# Pairing with a strand of a DUF402 protein

An exposed beta strand poses two chemical problems: its backbone needs hydrogen-bond partners, and the side chains on either face need a complementary surface. In this DUF402 domain-containing protein from Bacillales, the strand is rich in aromatic residues and flanked by a helix and loops.

Target sequence: MKVKEPLITQYGDKEVCIVDNGYMWLQHFPFGKNHSVTTMFDANGEIVQWYIDICLENGVEDGVPWMDDLFLDIVVLPSGEILLLDEDDLEQAYKNGTISKEKYDIALNEVKEIMSQLDNDEFRLMTLTQEHKRMLENELK

Starting 93-residue minibinder: RLRIELEGDAAILWIEIDGDDIRAYLIDPDGELVLRLRARGVRNPEIVIAALEQFIKRRFPGLSPAERRRRLREAVDELRRNDGRFDVTVVDQ

Predicted structure:
Amino acid sequence: MKVKEPLITQYGDKEVCIVDNGYMWLQHFPFGKNHSVTTMFDANGEIVQWYIDICLENGVEDGVPWMDDLFLDIVVLPSGEILLLDEDDLEQAYKNGTISKEKYDIALNEVKEIMSQLDNDEFRLMTLTQEHKRMLENELK
Amino acid sequence: RLRIELEGDAAILWIEIDGDDIRAYLIDPDGELVLRLRARGVRNPEIVIAALEQFIKRRFPGLSPAERRRRLREAVDELRRNDGRFDVTVVDQ
Repeated sequence: MKVKEPLITQYGDKEVCIVDNGYMWLQHFPFGKNHSVTTMFDANGEIVQWYIDICLENGVEDGVPWMDDLFLDIVVLPSGEILLLDEDDLEQAYKNGTISKEKYDIALNEVKEIMSQLDNDEFRLMTLTQEHKRMLENELK
Repeated sequence: RLRIELEGDAAILWIEIDGDDIRAYLIDPDGELVLRLRARGVRNPEIVIAALEQFIKRRFPGLSPAERRRRLREAVDELRRNDGRFDVTVVDQ
């Protein structure tokens, strides 16, 4: 049985632990949107990061499963720092013909929209996170 | 019935990690708990999480309740065929 190793992710010279004993993940998959959001909580219930995955429209089955991910991810840290990840993977997929121009544009436009909302404190899933966690804990105990 | 207010409908996945023991709860867009799953012996919880995420993104939102239940059963069966790497139990509550 045993000792579970922490999962630590690296952003430049920063390390963020996203999985350890007592950690909790809350994930939202909004219908008709090109993103999903994972809020990761440490064992004390404090947020360690928000992970925003850029994807094909939730709730629409289209093509093969590995094409639902549009490569780009936005990470928001509790400090307020915002990181855009995997731009080179998206560019390579487009250059190689793995994704269409339409899907490439969807990814870039969604990132642009989300970054604007983050800059204006208008990205609602992040502001509702703690209330949703409380509601779930109360209902599922 | 759990009701979470969003701008539009969303599926929600809640995951609790305790050593090599993972409990996962899937709430459909109507606020109904449709899966309560426990996985034991999991060294890499991200594998279980990714499998559930992939199902939700492709098969769950936008389907009728009956179709969701059918595809959810298929996804759980697929997760259970994990070469014996961990033990998956659907919890009846």

Nothing was tested at the bench, so all structures and effects on binding here are a model's predictions.

The binder's first strand initially paired with the target from Gly22 to Phe29. Each round, a script mutated the incumbent, the best design so far. Below, mutations and bare position numbers refer to the binder, while three-letter residues are the target's unless marked otherwise.

## The paired strand and its ends

Round 1 tried L13Q/E16V/E53P. Binder Leu13 paired with Gln27, while positions 16 and 53 only grazed the target. The result was inferior by the score. The new glutamine hydrogen-bonded to Gln27, but the pose shifted, perhaps because proline disturbed the binder's first helix.

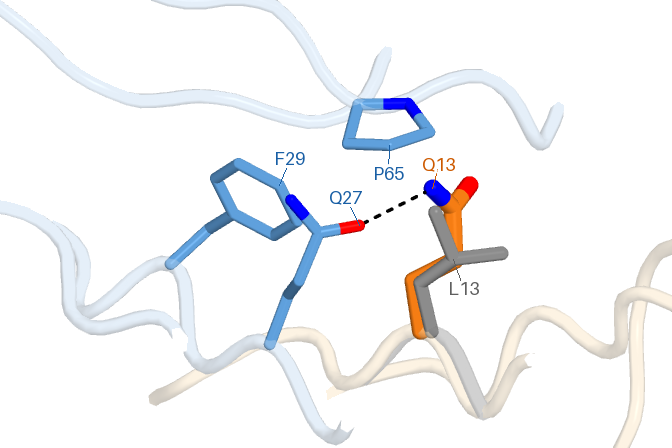
L13Q near Gln27 and Phe29, with the old side chain gray, the new one orange and target residues blue. Only one of the repeated predictions is pictured each time, with dashes for its possible hydrogen bonds; only those that persist from model to model count as bonds in the text.

Round 2 brought D9P/A10M/G41D/E46L. Binder Asp9 bonded to the Phe31 backbone, position 10 touched Pro30, 46 brushed Leu7, and 41 had no lasting partner. Superior by the score, this became the incumbent. Proline rested against Phe31, methionine reached Leu125, and leucine met Leu7 and Trp25. The added nonpolar contact probably helped, though no single mutation can be credited.

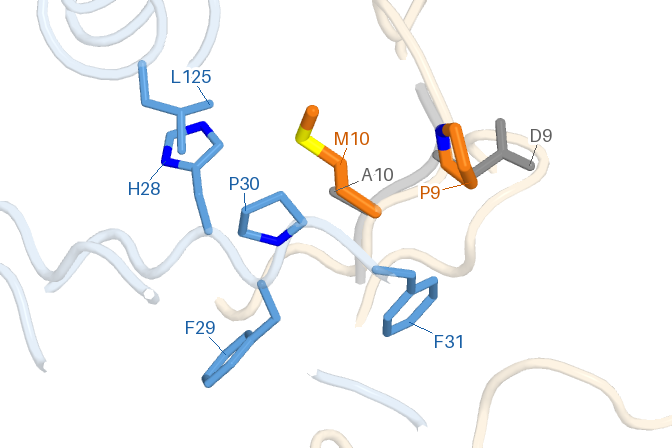
A10M and D9P beside Pro30, Phe31 and Leu125.

In round 3, E7D/I15V/G19R/I49V changed a glutamate bridging to Arg124, a glycine bonded to Asn21, and two isoleucines on Trp25. It was about level by the score, so the incumbent stayed. Arginine gained a salt bridge to Asp20, possibly offset by lost packing at positions 7 and 15.

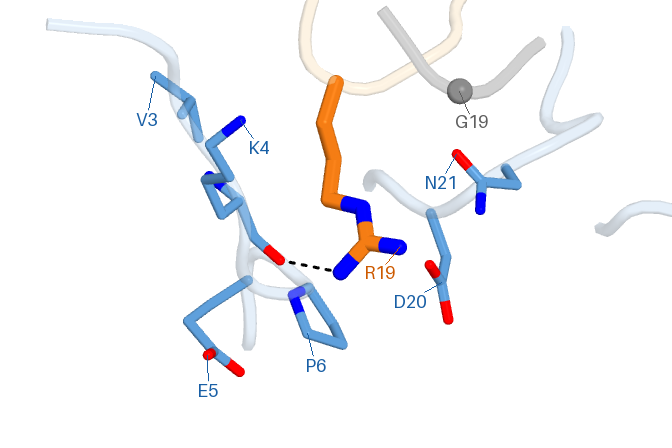
G19R near Lys4, Asp20 and Asn21, with the old binder laid onto the new pose.

Round 4, P9Y/M10V/K57L, replaced the residues on Phe31, Pro30 and Leu125, plus a helix lysine salt-bridged to Asp53. This proved inferior by the score. Backbone bonds to Phe31 and Phe29 moved to positions 8 and 10, suggesting that the strand's end had slipped, and the bridges to Asp53 and Arg124 disappeared.

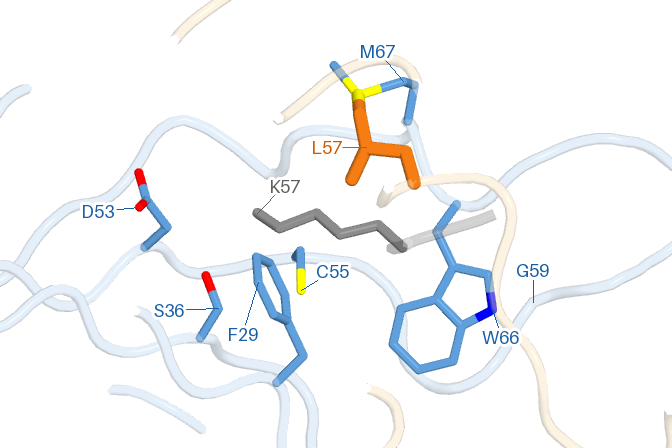
K57L with Phe29, Asp53 and Gly59.

## Along the target's helix

Round 5 tested I4V/I27T/D41T/E53M. Both isoleucines had touched Leu136, binder Glu53 had bonded to Gln27, and position 41 lacked a steady contact. The variant was far inferior by the score. No reliable pose emerged, so thinner cover over Leu136 is only a possible cause.

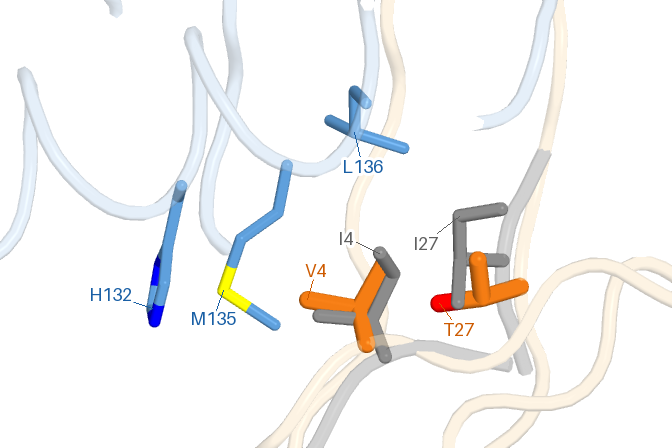
I4V and I27T near His132, Met135 and Leu136.

In round 6 came E5P/I56V/F60M. Binder Ile56 lay against Phe29 and Phe31, while loop positions 5 and 60 skimmed His132 and Phe31 respectively. The design was superior by the score and was carried forward. Position 5 now touched Met135 and made a backbone hydrogen bond to His132, so proline may have steadied the loop along the target's helix.

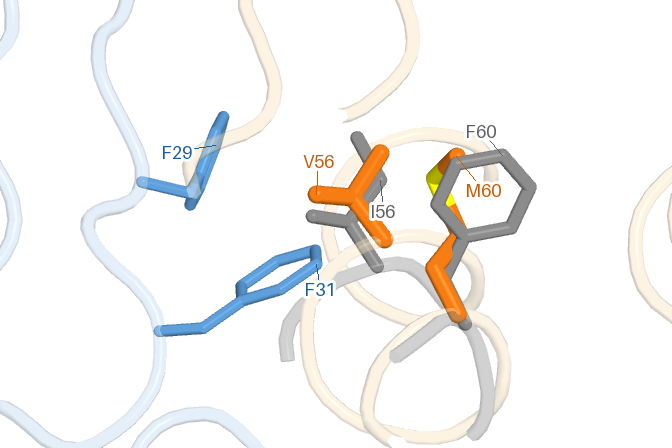
I56V and F60M beside Phe29 and Phe31.

Round 7 introduced I4T/L6Q/M10W. Binder Ile4 had covered His132, Met135 and Leu136, position 6 grazed His132, and 10 touched Pro30 and Leu125. By the score, this was inferior. Tryptophan reached more residues, but threonine kept only a faint touch on Met135, a loss that plausibly outweighed the gain.

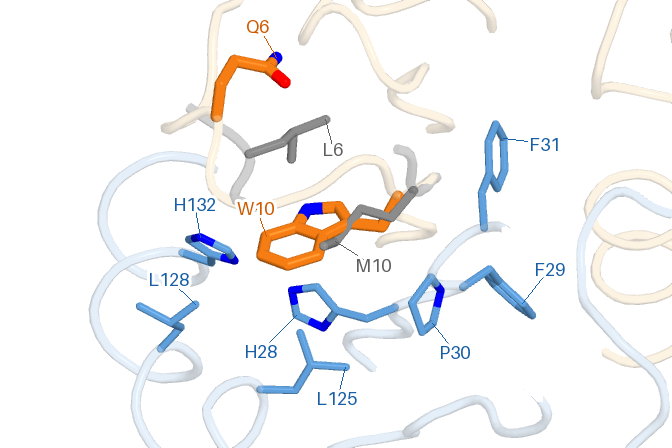
M10W and L6Q near His28, Leu125, Leu128 and His132.

## Both faces of the sheet

Round 8 made W14L/E16F/I17V/P61L. Binder Trp14 sat among Met24, Trp25, Leu26, Phe41, Lys133 and Leu136. Position 16 brushed Met24, 17 touched Val19 and Tyr23, and 61 met Phe31. The outcome was inferior by the score. Leucine at 14 retained only Met24, Leu26 and Leu136, probably underfilling the space left by the indole ring.

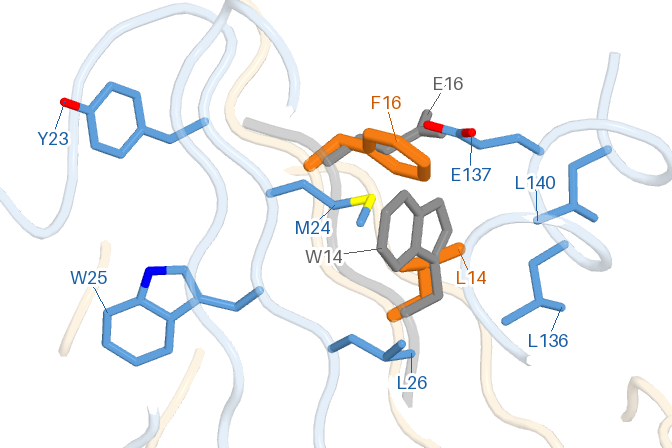
W14L and E16F with Met24, Leu26 and Leu136.

With E7D/L13F/Y25F/E53D, round 9 altered the Arg124 bridge, a tyrosine on Leu140, and positions 13 and 53, both against Gln27 and Phe29. It came out far inferior by the score. The pose shifted, the bridge broke, and both 13 and 53 left Phe29. A bulky ring at 13 may have fitted poorly.

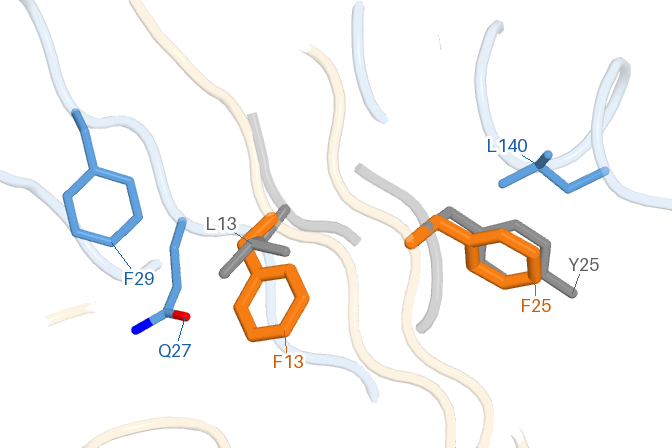
L13F and Y25F near Gln27, Phe29 and Leu140.

Round 10 combined W14V/I17H/V56M/R58H, replacing the central tryptophan, the isoleucine on Val19 and Tyr23, the valine on Phe29, and an arginine bridging to Asp68. It was far inferior by the score, and the binder could not be placed with confidence. Removing two hydrophobic strand anchors together was a plausible cause.

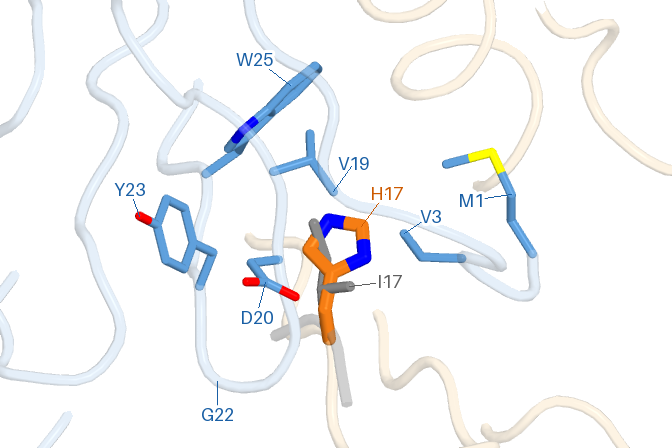
I17H beside Val19, Gly22 and Tyr23.

Round 11 applied L2G/L6M/I12F/K57D. Binder Leu2 had touched Glu139 and Leu140, position 6 grazed His132, 12 met His28 and His132, and 57 bridged to Asp53. The set was inferior by the score. Phenylalanine reached Leu26 and Leu136, but binder Trp14 lost Trp25 and Leu26, suggesting competition for space. Positions 2 and 57 also let go.

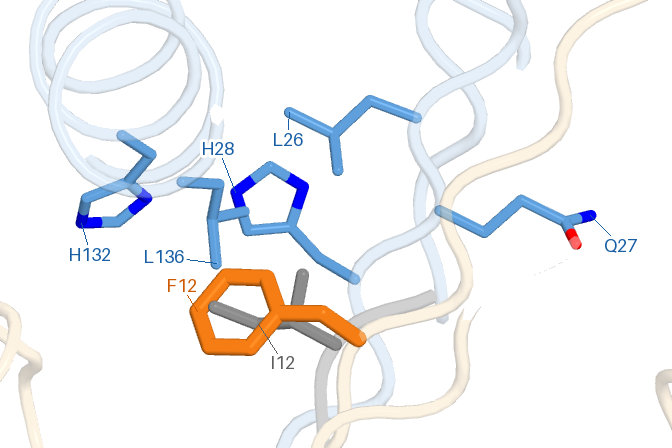
I12F among Leu26, His28, His132 and Leu136.

## The loops and the binder's helix

Round 12, P5R/P9D/M10A/E53T, exchanged prolines on Met135 and Phe31, the methionine on Leu125, and the glutamate on Gln27. It was inferior by the score. All those side-chain contacts faded, and losing the prolines may have loosened the loop.

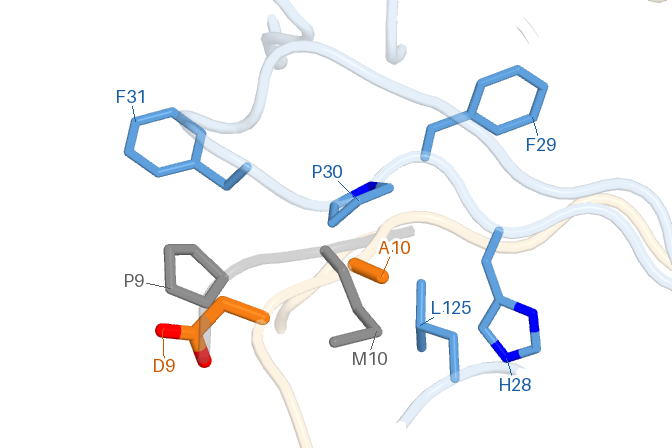
M10A and P9D near Pro30, Phe31 and Leu125.

Round 13 tried L6Q/I15R/K57L/P61A, at positions that respectively grazed His132, lay on Trp25, bridged to Asp53, and touched Phe31 and Gly59. By the score it was far inferior. Arginine kept Trp25 and bonded to Gln27, but the Asp53 and Arg124 bridges vanished along with packing at 61, which together may explain the drop.

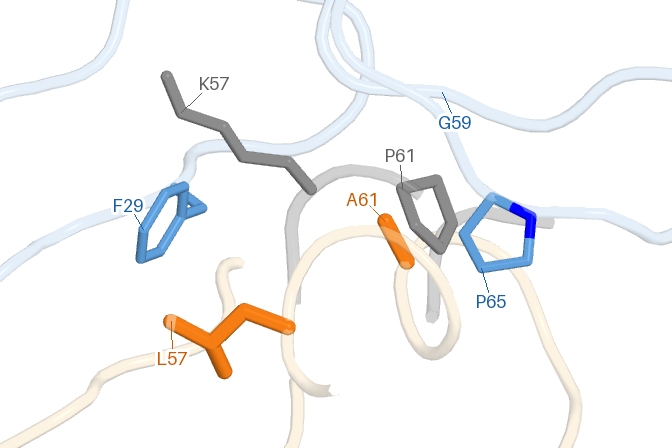
K57L and P61A near Phe29, Gly59 and Pro65, with the old binder laid onto the new pose.

For round 14, the mutations were P5M/I17V/D18L/V56I. Position 5 had engaged His132 and Met135, 17 touched Val19 and Tyr23, 18 skimmed Asn21, and 56 met Phe29. The design was inferior by the score. Methionine lost the proline's contacts and valine fell short of Val19, possibly weakening both ends of the interface.

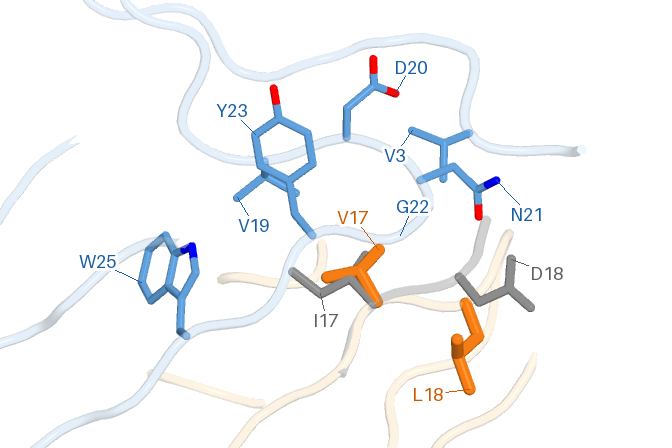
I17V and D18L with Val19, Asn21 and Tyr23.

In round 15, E16D/D20S/V56H changed two acidic residues with only glancing contacts and the valine on Phe29. This was inferior by the score. Histidine found no steady partner and binder Leu13 also lost Phe29, suggesting that this ring prefers aliphatic neighbors.

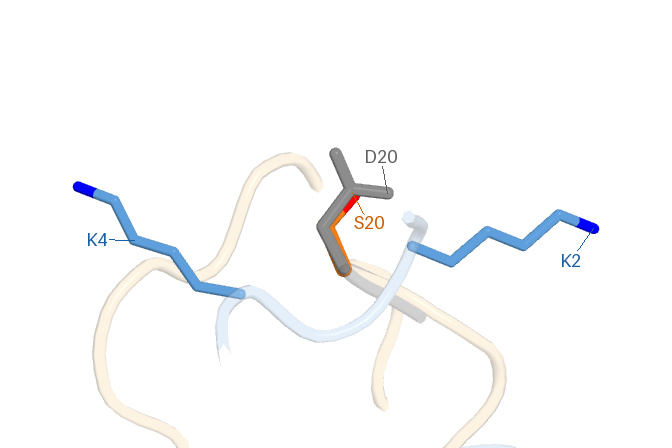
D20S near Lys2 and Lys4.

Round 16 used E7D/M10V/E53T, shortening side chains that had reached Arg124, Leu125 and Gln27 respectively. It finished inferior by the score. Each lost that partner, and reduced reach toward the target's helix was a likely cost.

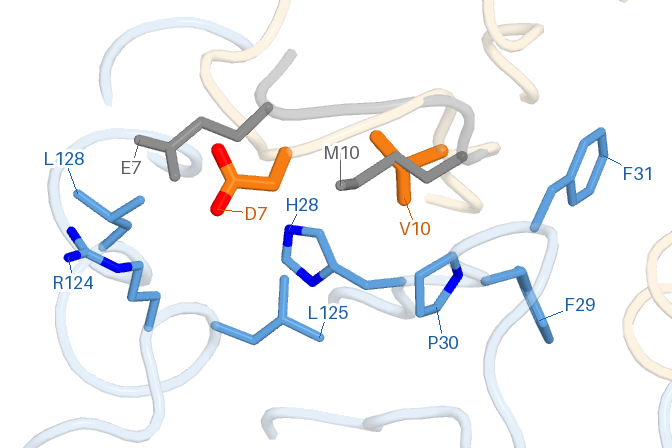
M10V and E7D beside Pro30, Arg124 and Leu125.

Round 17 made G8E/D20S/E53T/R59L. Binder Glu53 had contacted Gln27 and Phe29, while the three loop positions touched little or nothing. The variant was superior by the score and took over as incumbent. Threonine settled against Met67, binder Met10 gained His28, and binder Val56 gained Phe31. Other contacts were lost, however, and the gain has no clear structural explanation.

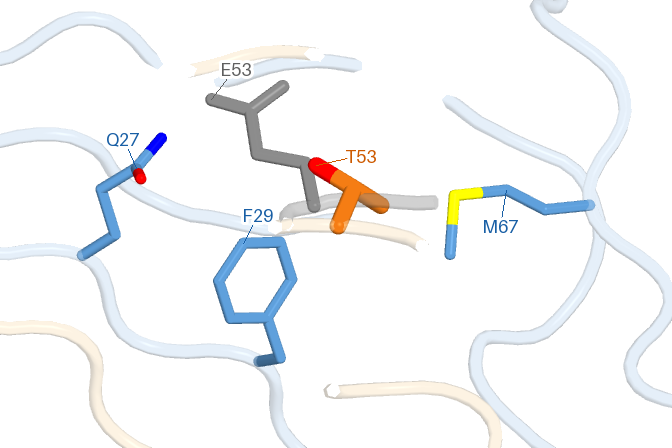
E53T with Gln27, Phe29 and Met67.

## What this target wants

The best design came from round 17 and also carried the mutations of rounds 2 and 6. It was far superior to the start by the score, with a confidently predicted interface.

Final sequence: RLRIPLEEPMAILWIEIDGSDIRAYLIDPDGELVLRLRARDVRNPLIVIAALTQFVKRLMPGLSPAERRRRLREAVDELRRNDGRFDVTVVDQ

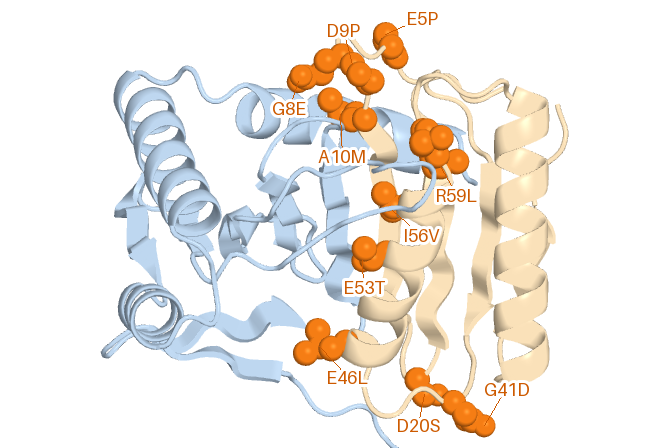
The final complex, with the target pale blue, the binder pale orange and side chains that differ from the start as orange spheres.

The predictions favor a binder whose backbone pairs with the target through positions 9, 11, 13, 15 and 17. Along that strand, they favor tryptophan at 14, isoleucine at 17, aliphatic residues at 13 and 15, and methionine at 10 to reach Leu125.

Around it, they favor nonpolar side chains at 2, 4 and 27 against the target's helix, prolines at 5 and 9, and glutamate at 7 for Arg124. On the binder's helix, aliphatic residues at 46, 49 and 56 cover Trp25 and Phe29. Lysine at 57 seems worth keeping, although its salt bridge was not among the final contacts.

The predictions argue against shrinking 14, putting aromatic rings at 12 or 13, making 4 or 56 polar, and placing proline within the helix. Because mutations always came in groups, each of these preferences remains an inference.